The target is an Lrp/AsnC family transcriptional regulator from an unclassified Chryseobacterium, and the sequence used may represent a single domain of it.

Target sequence: MTVFAQIQLKEHQQKALLSFMNEASKISEVMECYHMTGAFDILLKVCVKDMEEYTAVISNKLSNLPFVGTIQSVFVLTEAKRELGYDIQ

Starting nanobody (VHH) sequence: QVQLVESGGGLVQPGGSLRLSCAASGSLSDDTLHGWYRQAPGKQRELVAHIFAGVVTYYADSVKGRFTISRDNAKNTVYLQMNSLKPEDTAVYYCNEDRLLVVRKGRYVGGGGESWGQGTQVTVSS

Predicted complex (target, then binder):
């Protein structure tokens, strides 16, 4: 199960950004950590077994990262989409 | 760098629709962020919408429910569908591509910088 976490930081200094990215990259469930230039500061690609494991990652790991402000989750349903026959462009 | 060419702008009446296209000279990758920005006369450029990995979207509050960003990897094109247009949507619309800096398996990868199109004028007036 892949989840994208869109994160706004409480502080936007380069030091805060690098501190966050360094600590986030140490989390085993976090596969990729992106620095964004749009509406959010950070995007995390998180891989977990299920929603219970994701909830634990948020509560025990992501919420403890330095300067974390808001987190919005986007869930990827790739295999269900293919079985439903959605038009993929 | 990648070249971006916007099209689909024009003059439209209030309540009308337009579809903007942004054709990229290279393949769209999963680690690039694409966005539409707009700049009205005398104002700063503002983010309208962005899309990452074809599924992670953001919309400015002023356009939520009216605009839809999408991407077609086969055509290397990013779209902005604009419905229920208002006079305040009048602006030059710019396509943006940002190859994001990523940390993967403890390594910094990517970070190729931003590319901007030249802009397309959207005018909403009777």

The site centers on the target strand from M31 to H35 and the loop that follows, from M36 to F40. Beside these lie other strands, bearing F4, Q6, L43 and V74, and a helix bearing M21, N22 and S25. Residues are numbered sequentially along each chain, not by an antibody scheme. Nothing here was measured: all structures and effects on binding are computed. Each trial mutates the nanobody and is compared with the baseline, the best design up to that point.

## Trial 1: T32→V and D98→E

T32, in CDR1, has no steady target contact, while D98, in CDR3, rests against target T37 and hydrogen-bonds to it. Together the mutations are predicted to strengthen binding, and both enter the baseline. V32 makes no lasting contact, E98 keeps the hold on T37, and binder H50 and the backbone of T57 gain hydrogen bonds to target Q6. The longer acid may let the nanobody sit more comfortably, but neither mutation can be credited separately.

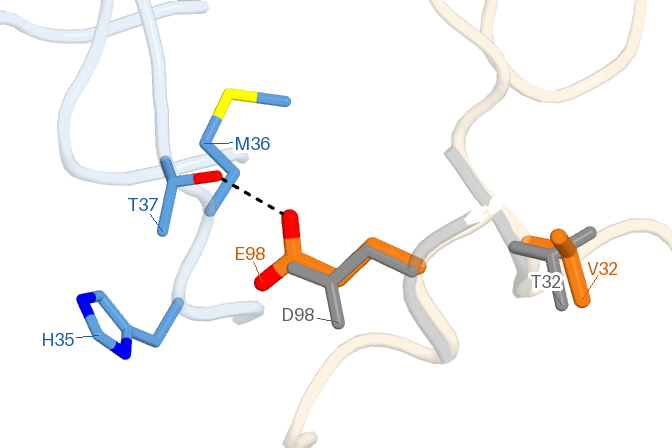
D98→E and T32→V near target H35, M36 and T37, with old side chains in gray, new ones in orange and target residues in blue. The close-ups each come from a single predicted structure, whose polar contacts are dashed; the description keeps to bonds found in a majority of the models.

## Trial 2: F52→H

F52, in CDR2, lies against target Y34 and L43. Histidine here is predicted to weaken binding, and the model cannot place the variant with confidence. A smaller, more polar ring is probably a poor partner for these aromatic and aliphatic side chains. F52 stays.

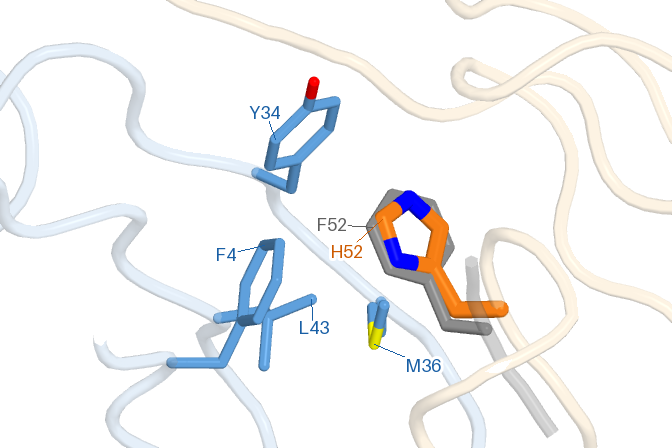
F52→H with target F4, Y34, M36 and L43.

## Trial 3: R99→K

R99, in CDR3, has no persistent contact with the target. The mutation is predicted to be neutral, and the baseline is unchanged. Lysine likewise makes no steady contact and preserves the positive charge, which plausibly explains the indifference.

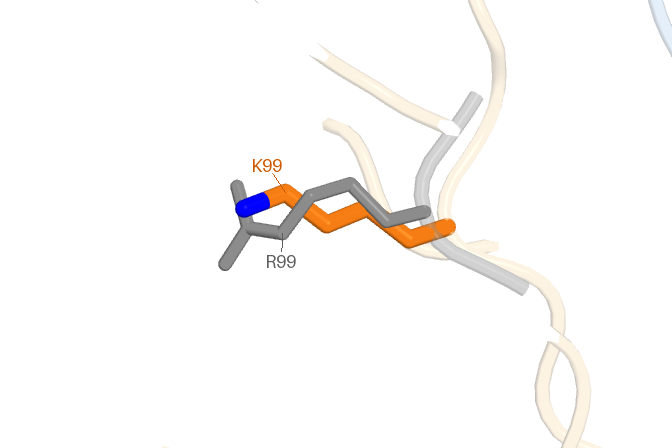
R99→K, with no target residue near enough to draw.

## Trial 4: E98→D and V103→I

E98 hydrogen-bonds to target T37. V103, also in CDR3, touches target M21 and pairs its backbone with that of C33. This variant is much less likely to bind, by the model, and is set aside without a reliable pose. Aspartate was compatible with the starting complex, so suspicion falls on isoleucine crowding the paired strands, although the trial does not separate the two changes.

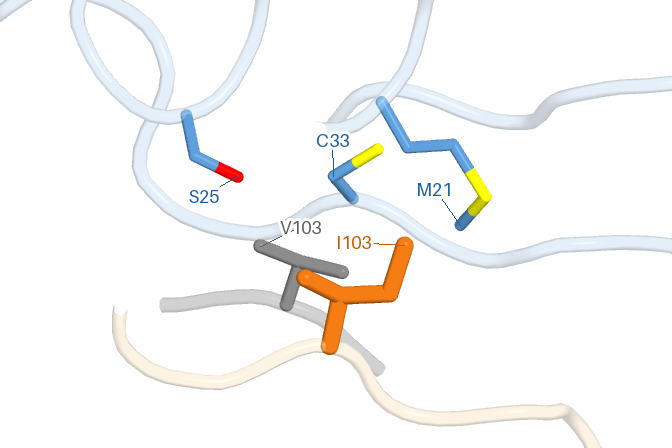
V103→I with target M21, S25 and C33.

## Trial 5: E114→N

E114, late in CDR3, does not steadily touch the target. Asparagine is computed to be favorable and is carried forward. N114 only grazes target T37, too little to account for the gain. Removing a negative charge near the loop held by binder E98 may contribute.

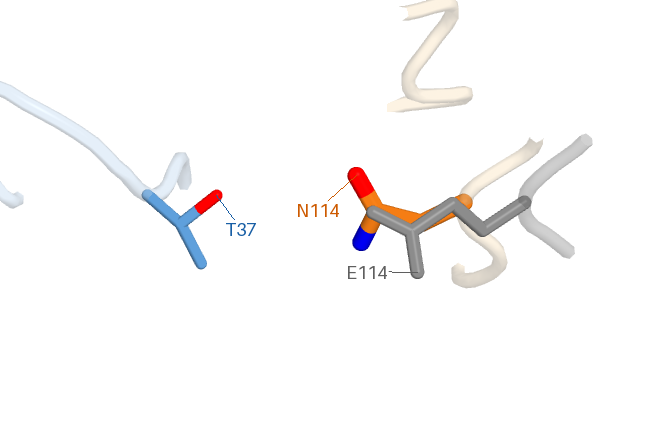
E114→N with target T37.

## Trial 6: E98→R

In the baseline, E98 lies against target M36 and T37 and hydrogen-bonds to both the side chain and the backbone of T37. Arginine is predicted to be strongly deleterious, leaving no dependable pose, so E98 is retained. A carboxylate can accept hydrogen bonds from a hydroxyl and a backbone amide, whereas the larger, positive arginine side chain is a donor and probably cannot take its place.

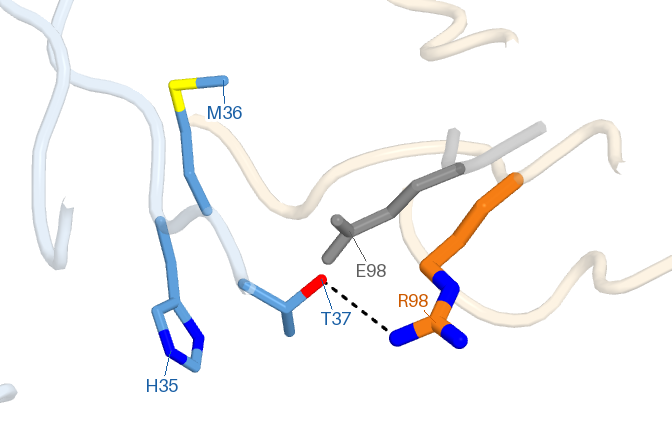
E98→R with target H35, M36 and T37.

## Trial 7: V56→D

V56, in CDR2, nestles against target F4, Q6 and V74. With aspartate, the nanobody is predicted to bind far worse, and its placement becomes uncertain. The likely cost is that of pressing a charge against a largely nonpolar patch with no countercharge. Valine remains.

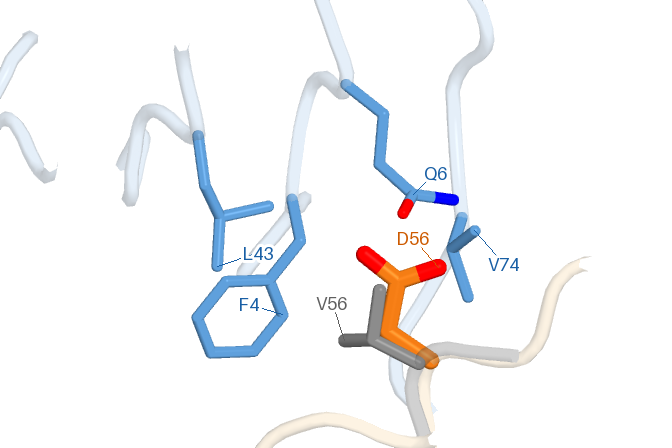
V56→D, laid onto the earlier design's pose, with target F4, Q6, L43 and V74.

## Trial 8: K105→G

K105, in CDR3, forms no stable target contact. The model finds the glycine variant more likely to bind, and it becomes the baseline. G105 merely brushes target M31. Glycine permits backbone angles that other residues disfavor, so it may help the loop turn just beyond the segment that pairs with the target.

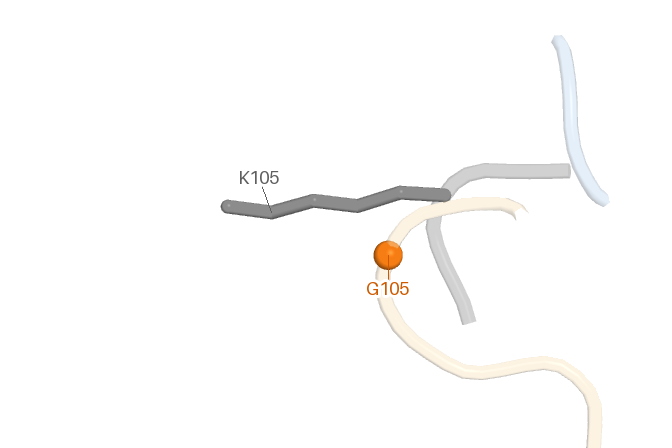
K105→G, with no target residue near enough to draw.

## Trial 9: Y108→I

Y108, in CDR3, leans on M21 of the target helix. The substitution is computed to be unfavorable and is dropped. I108 has no steady contact, suggesting that hydrophobicity is not enough and that the reach and flat face of the ring are what engage the methionine.

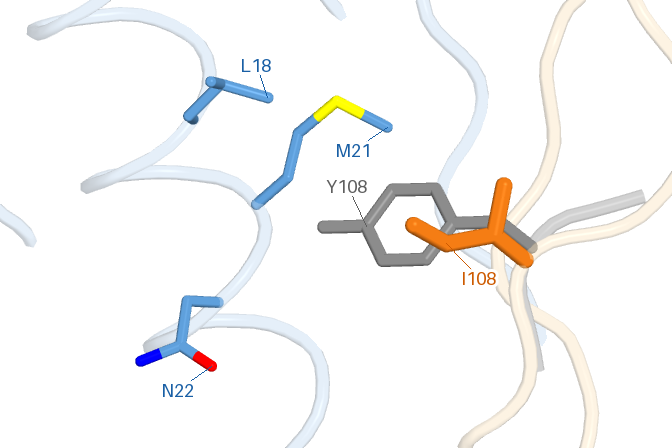
Y108→I with target L18, M21 and N22.

## Trial 10: L100→P

L100, in CDR3, sits against target Y34 and M36. Proline is predicted to weaken binding, so leucine is kept. P100 touches the same residues, but the interface shifts around it. Binder H50 and T57 lose their hydrogen bonds to target Q6, binder Y58 leaves target F40, and binder D31 approaches the like-charged target E32. New contacts of binder H50 with F40 and binder F52 with M36 apparently do not compensate. Proline's constrained backbone may alter how the whole nanobody sits.

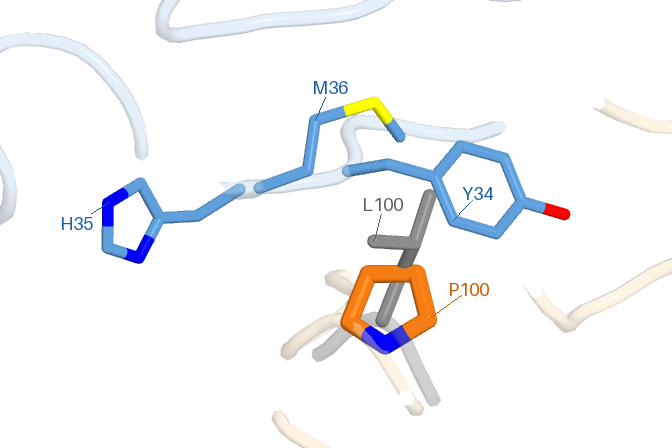
L100→P with target Y34, H35 and M36.

## Trial 11: R99→K and Y108→I

R99 has no regular partner on the target, while Y108 contacts target M21. The double mutant is predicted to bind worse and is not adopted. Neither new residue holds a contact. Since R99→K alone was computed to be neutral and Y108→I unfavorable, the loss of tyrosine is the probable cause.

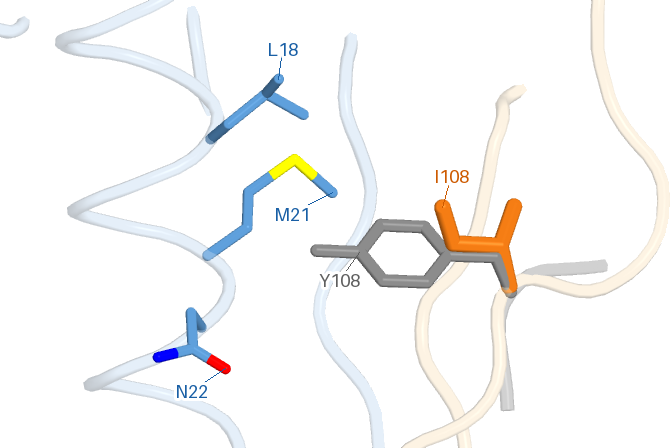
Y108→I with target L18, M21 and N22.

## Trial 12: R107→I

R107, in CDR3, makes no lasting contact with the target. Isoleucine is predicted to weaken binding greatly, with no trustworthy pose, and the baseline stands. The contacts do not explain this result, though an effect on the shape of the loop is possible.

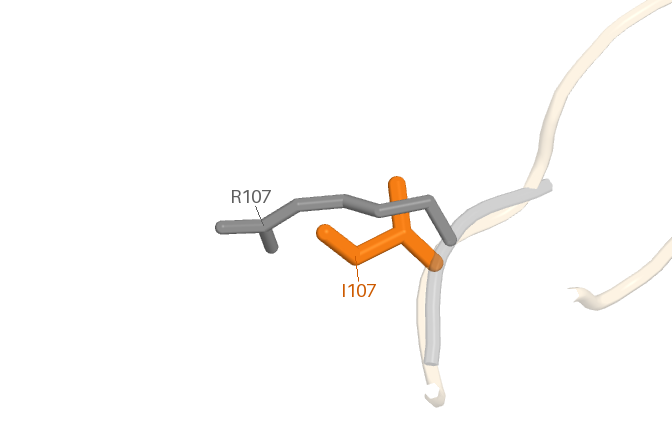
R107→I, with no target residue near enough to draw.

## Trial 13: L101→P and V102→A

The backbone of L101 hydrogen-bonds to that of target H35, and V102 lies against target E32 and Y34. The pair is computed to be highly unfavorable and is discarded, with no confident placement. Proline lacks the amide hydrogen used in strand pairing, while alanine covers less surface and favors strands less than valine does. Either could undo the pairing.

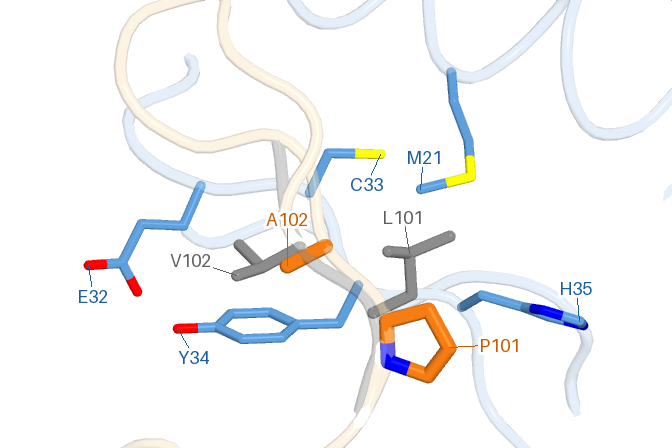
L101→P and V102→A with target M21, E32, C33, Y34 and H35.

## Trial 14: F52→L and V103→I

F52 contacts target Y34 and L43, while V103 touches target M21 and S25 and pairs with the backbone of C33. By the model, the variant is far less likely to bind and has no settled pose, so neither mutation is kept. V103→I again accompanies a large predicted loss, consistent with limited room beside the helix. However, removing the aromatic ring at binder position 52 could also be responsible.

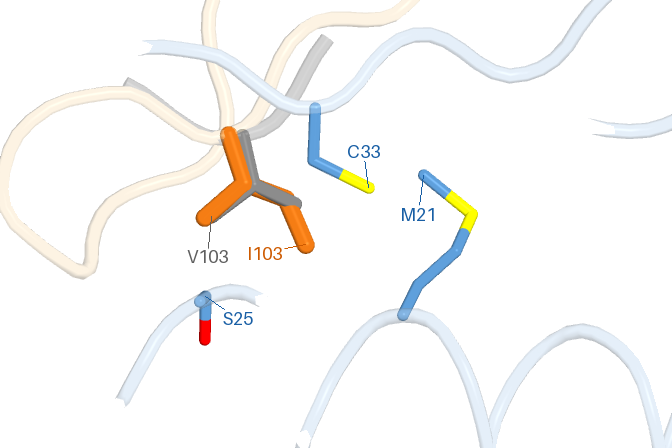
V103→I with target M21, S25 and C33.

## Trial 15: V56→A and Y108→N

V56 now rests on target F4 and Q6, and Y108 on target M21. The combination is predicted to be deleterious, and the baseline is retained. A56 reaches only F4, and N108 has no steady contact. Binder F52 and V55 gain contact with target F4, and binder V103 with C33, but binder L47 leaves target G38 and binder R104 loses its salt bridge to E32. Both smaller side chains give up packing, so both may contribute.

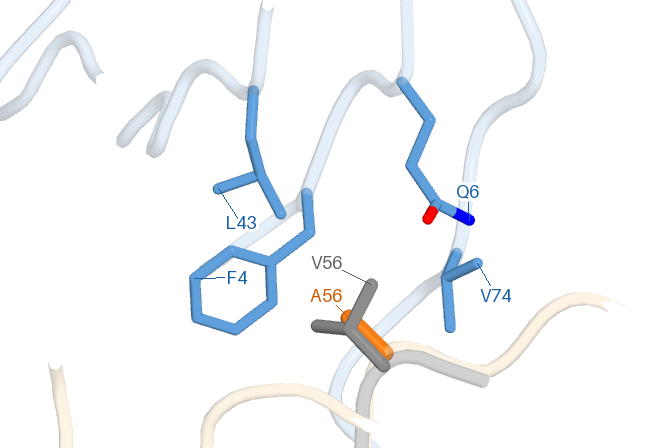
V56→A with target F4, Q6, L43 and V74.

## Trial 16: Y58→I

Y58, in CDR2, covers A39 and F40 of the target loop. A much weaker interaction is predicted with isoleucine, which yields no reliable pose and is rejected. A branched aliphatic side chain probably cannot reproduce the broad, flat surface that tyrosine offers this loop.

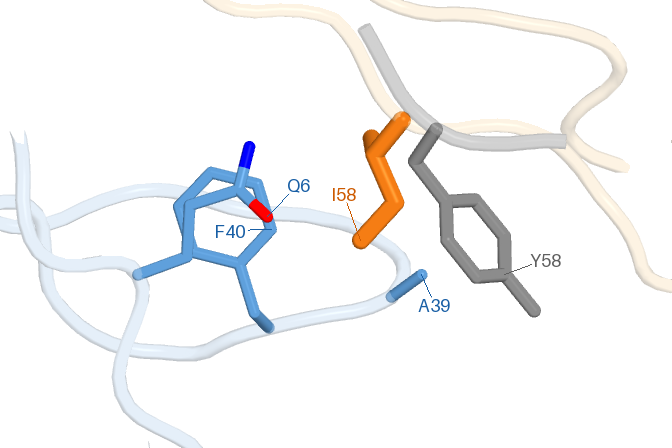
Y58→I with target Q6, A39 and F40.

## Trial 17: V56→G and L100→V

V56 touches target F4 and Q6, and L100 touches target Y34 and M36. This variant is predicted to bind far worse and cannot be placed confidently, so both original residues stay. Glycine removes one side chain and valine shortens the other, probably thinning two nonpolar contacts at once. Their separate shares are unknown.

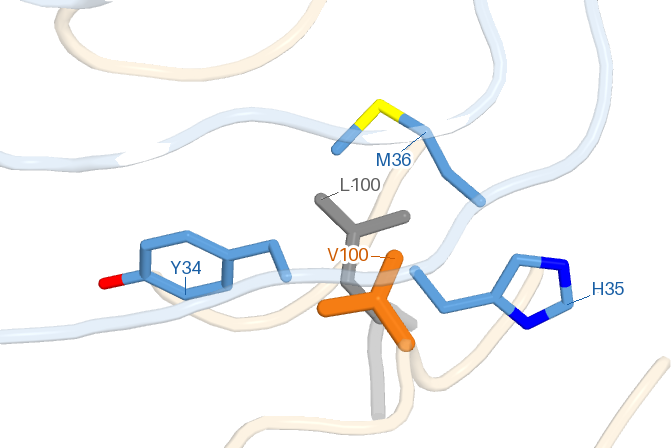
L100→V with target Y34, H35 and M36.

## Trial 18: R107→I and V109→T

Neither R107 nor V109, both in CDR3, is in steady contact with the target. Together the mutations are predicted to be beneficial, and both join the baseline. Neither new residue gains a lasting contact, although binder V103 now also packs against target C33. Because R107→I alone was computed to be very unfavorable, its effect appears to depend on position 109, perhaps through loop conformation. V109→T was not tried alone, and the contacts leave the reversal largely unexplained.

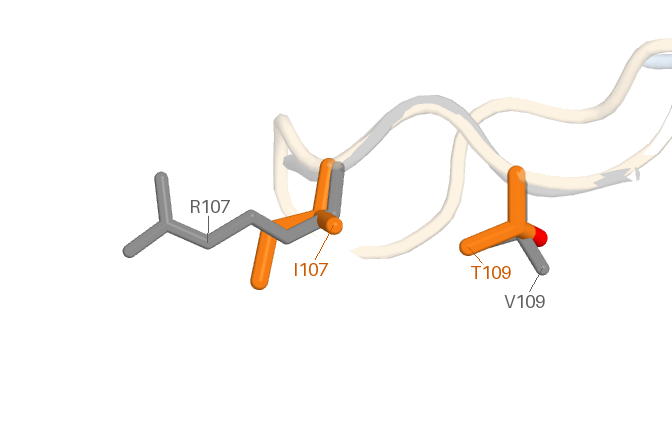
R107→I and V109→T, with no target residue near enough to draw.

## Trial 19: Y58→H

Y58 still lies over target A39 and F40. Histidine is computed to be unfavorable, and tyrosine is retained. H58 keeps both contacts, and the predicted loss is milder than with isoleucine on the earlier baseline. This suggests that a flat ring preserves the fit, while the larger tyrosine covers the site better.

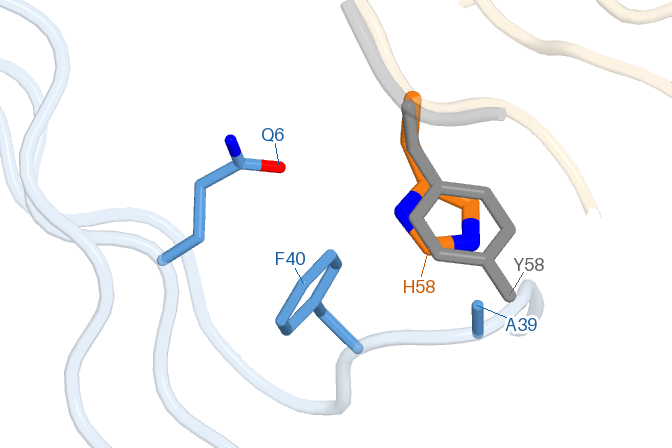
Y58→H with target Q6, A39 and F40.

## The resulting design

The best design is that of trial 18, carrying T32→V, D98→E, K105→G, R107→I, V109→T and E114→N. It is predicted to bind far better than the starting nanobody, with a confidently modelled interface.

Final sequence: QVQLVESGGGLVQPGGSLRLSCAASGSLSDDVLHGWYRQAPGKQRELVAHIFAGVVTYYADSVKGRFTISRDNAKNTVYLQMNSLKPEDTAVYYCNEERLLVVRGGIYTGGGGNSWGQGTQVTVSS

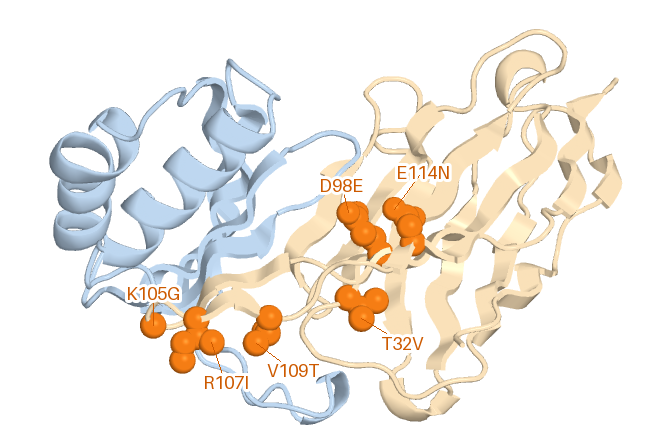
The whole final complex, with the target in pale blue, the binder in pale orange and side chains that differ from the start as orange spheres.

## What the target wants

The predictions favor a CDR3 that pairs with the target strand, through the backbone of binder L101 and V103 to target H35 and C33. Around this pairing, binder L100 and V102 cover target Y34, with L100 also reaching M36, and binder R104 forms a salt bridge with target E32. The target's T37 suits a hydrogen-bond acceptor such as binder E98, and its helix suits binder Y108, which in the final model contacts M21 and hydrogen-bonds to N22.

In CDR2, the model favors F52 against target Y34 and L43, a small hydrophobe such as V56 against target F4, and the large ring of Y58 over target A39 and F40. Binder H50 and the backbone of T57 supply hydrogen bonds to target Q6.

The predictions argue against arginine at binder position 98, aspartate at 56, proline at 100, and replacing the aromatic residues at 52, 58 and 108 with smaller ones. Proline at 101, isoleucine at 103 and trimming of 56, 100 or 102 to smaller aliphatic residues or glycine are also suspect, although these were tried only in combinations. The computed gains come mostly from positions with little direct contact, so the favored approach is to preserve the core and vary the CDR3 residues around it, checking neighboring mutations together.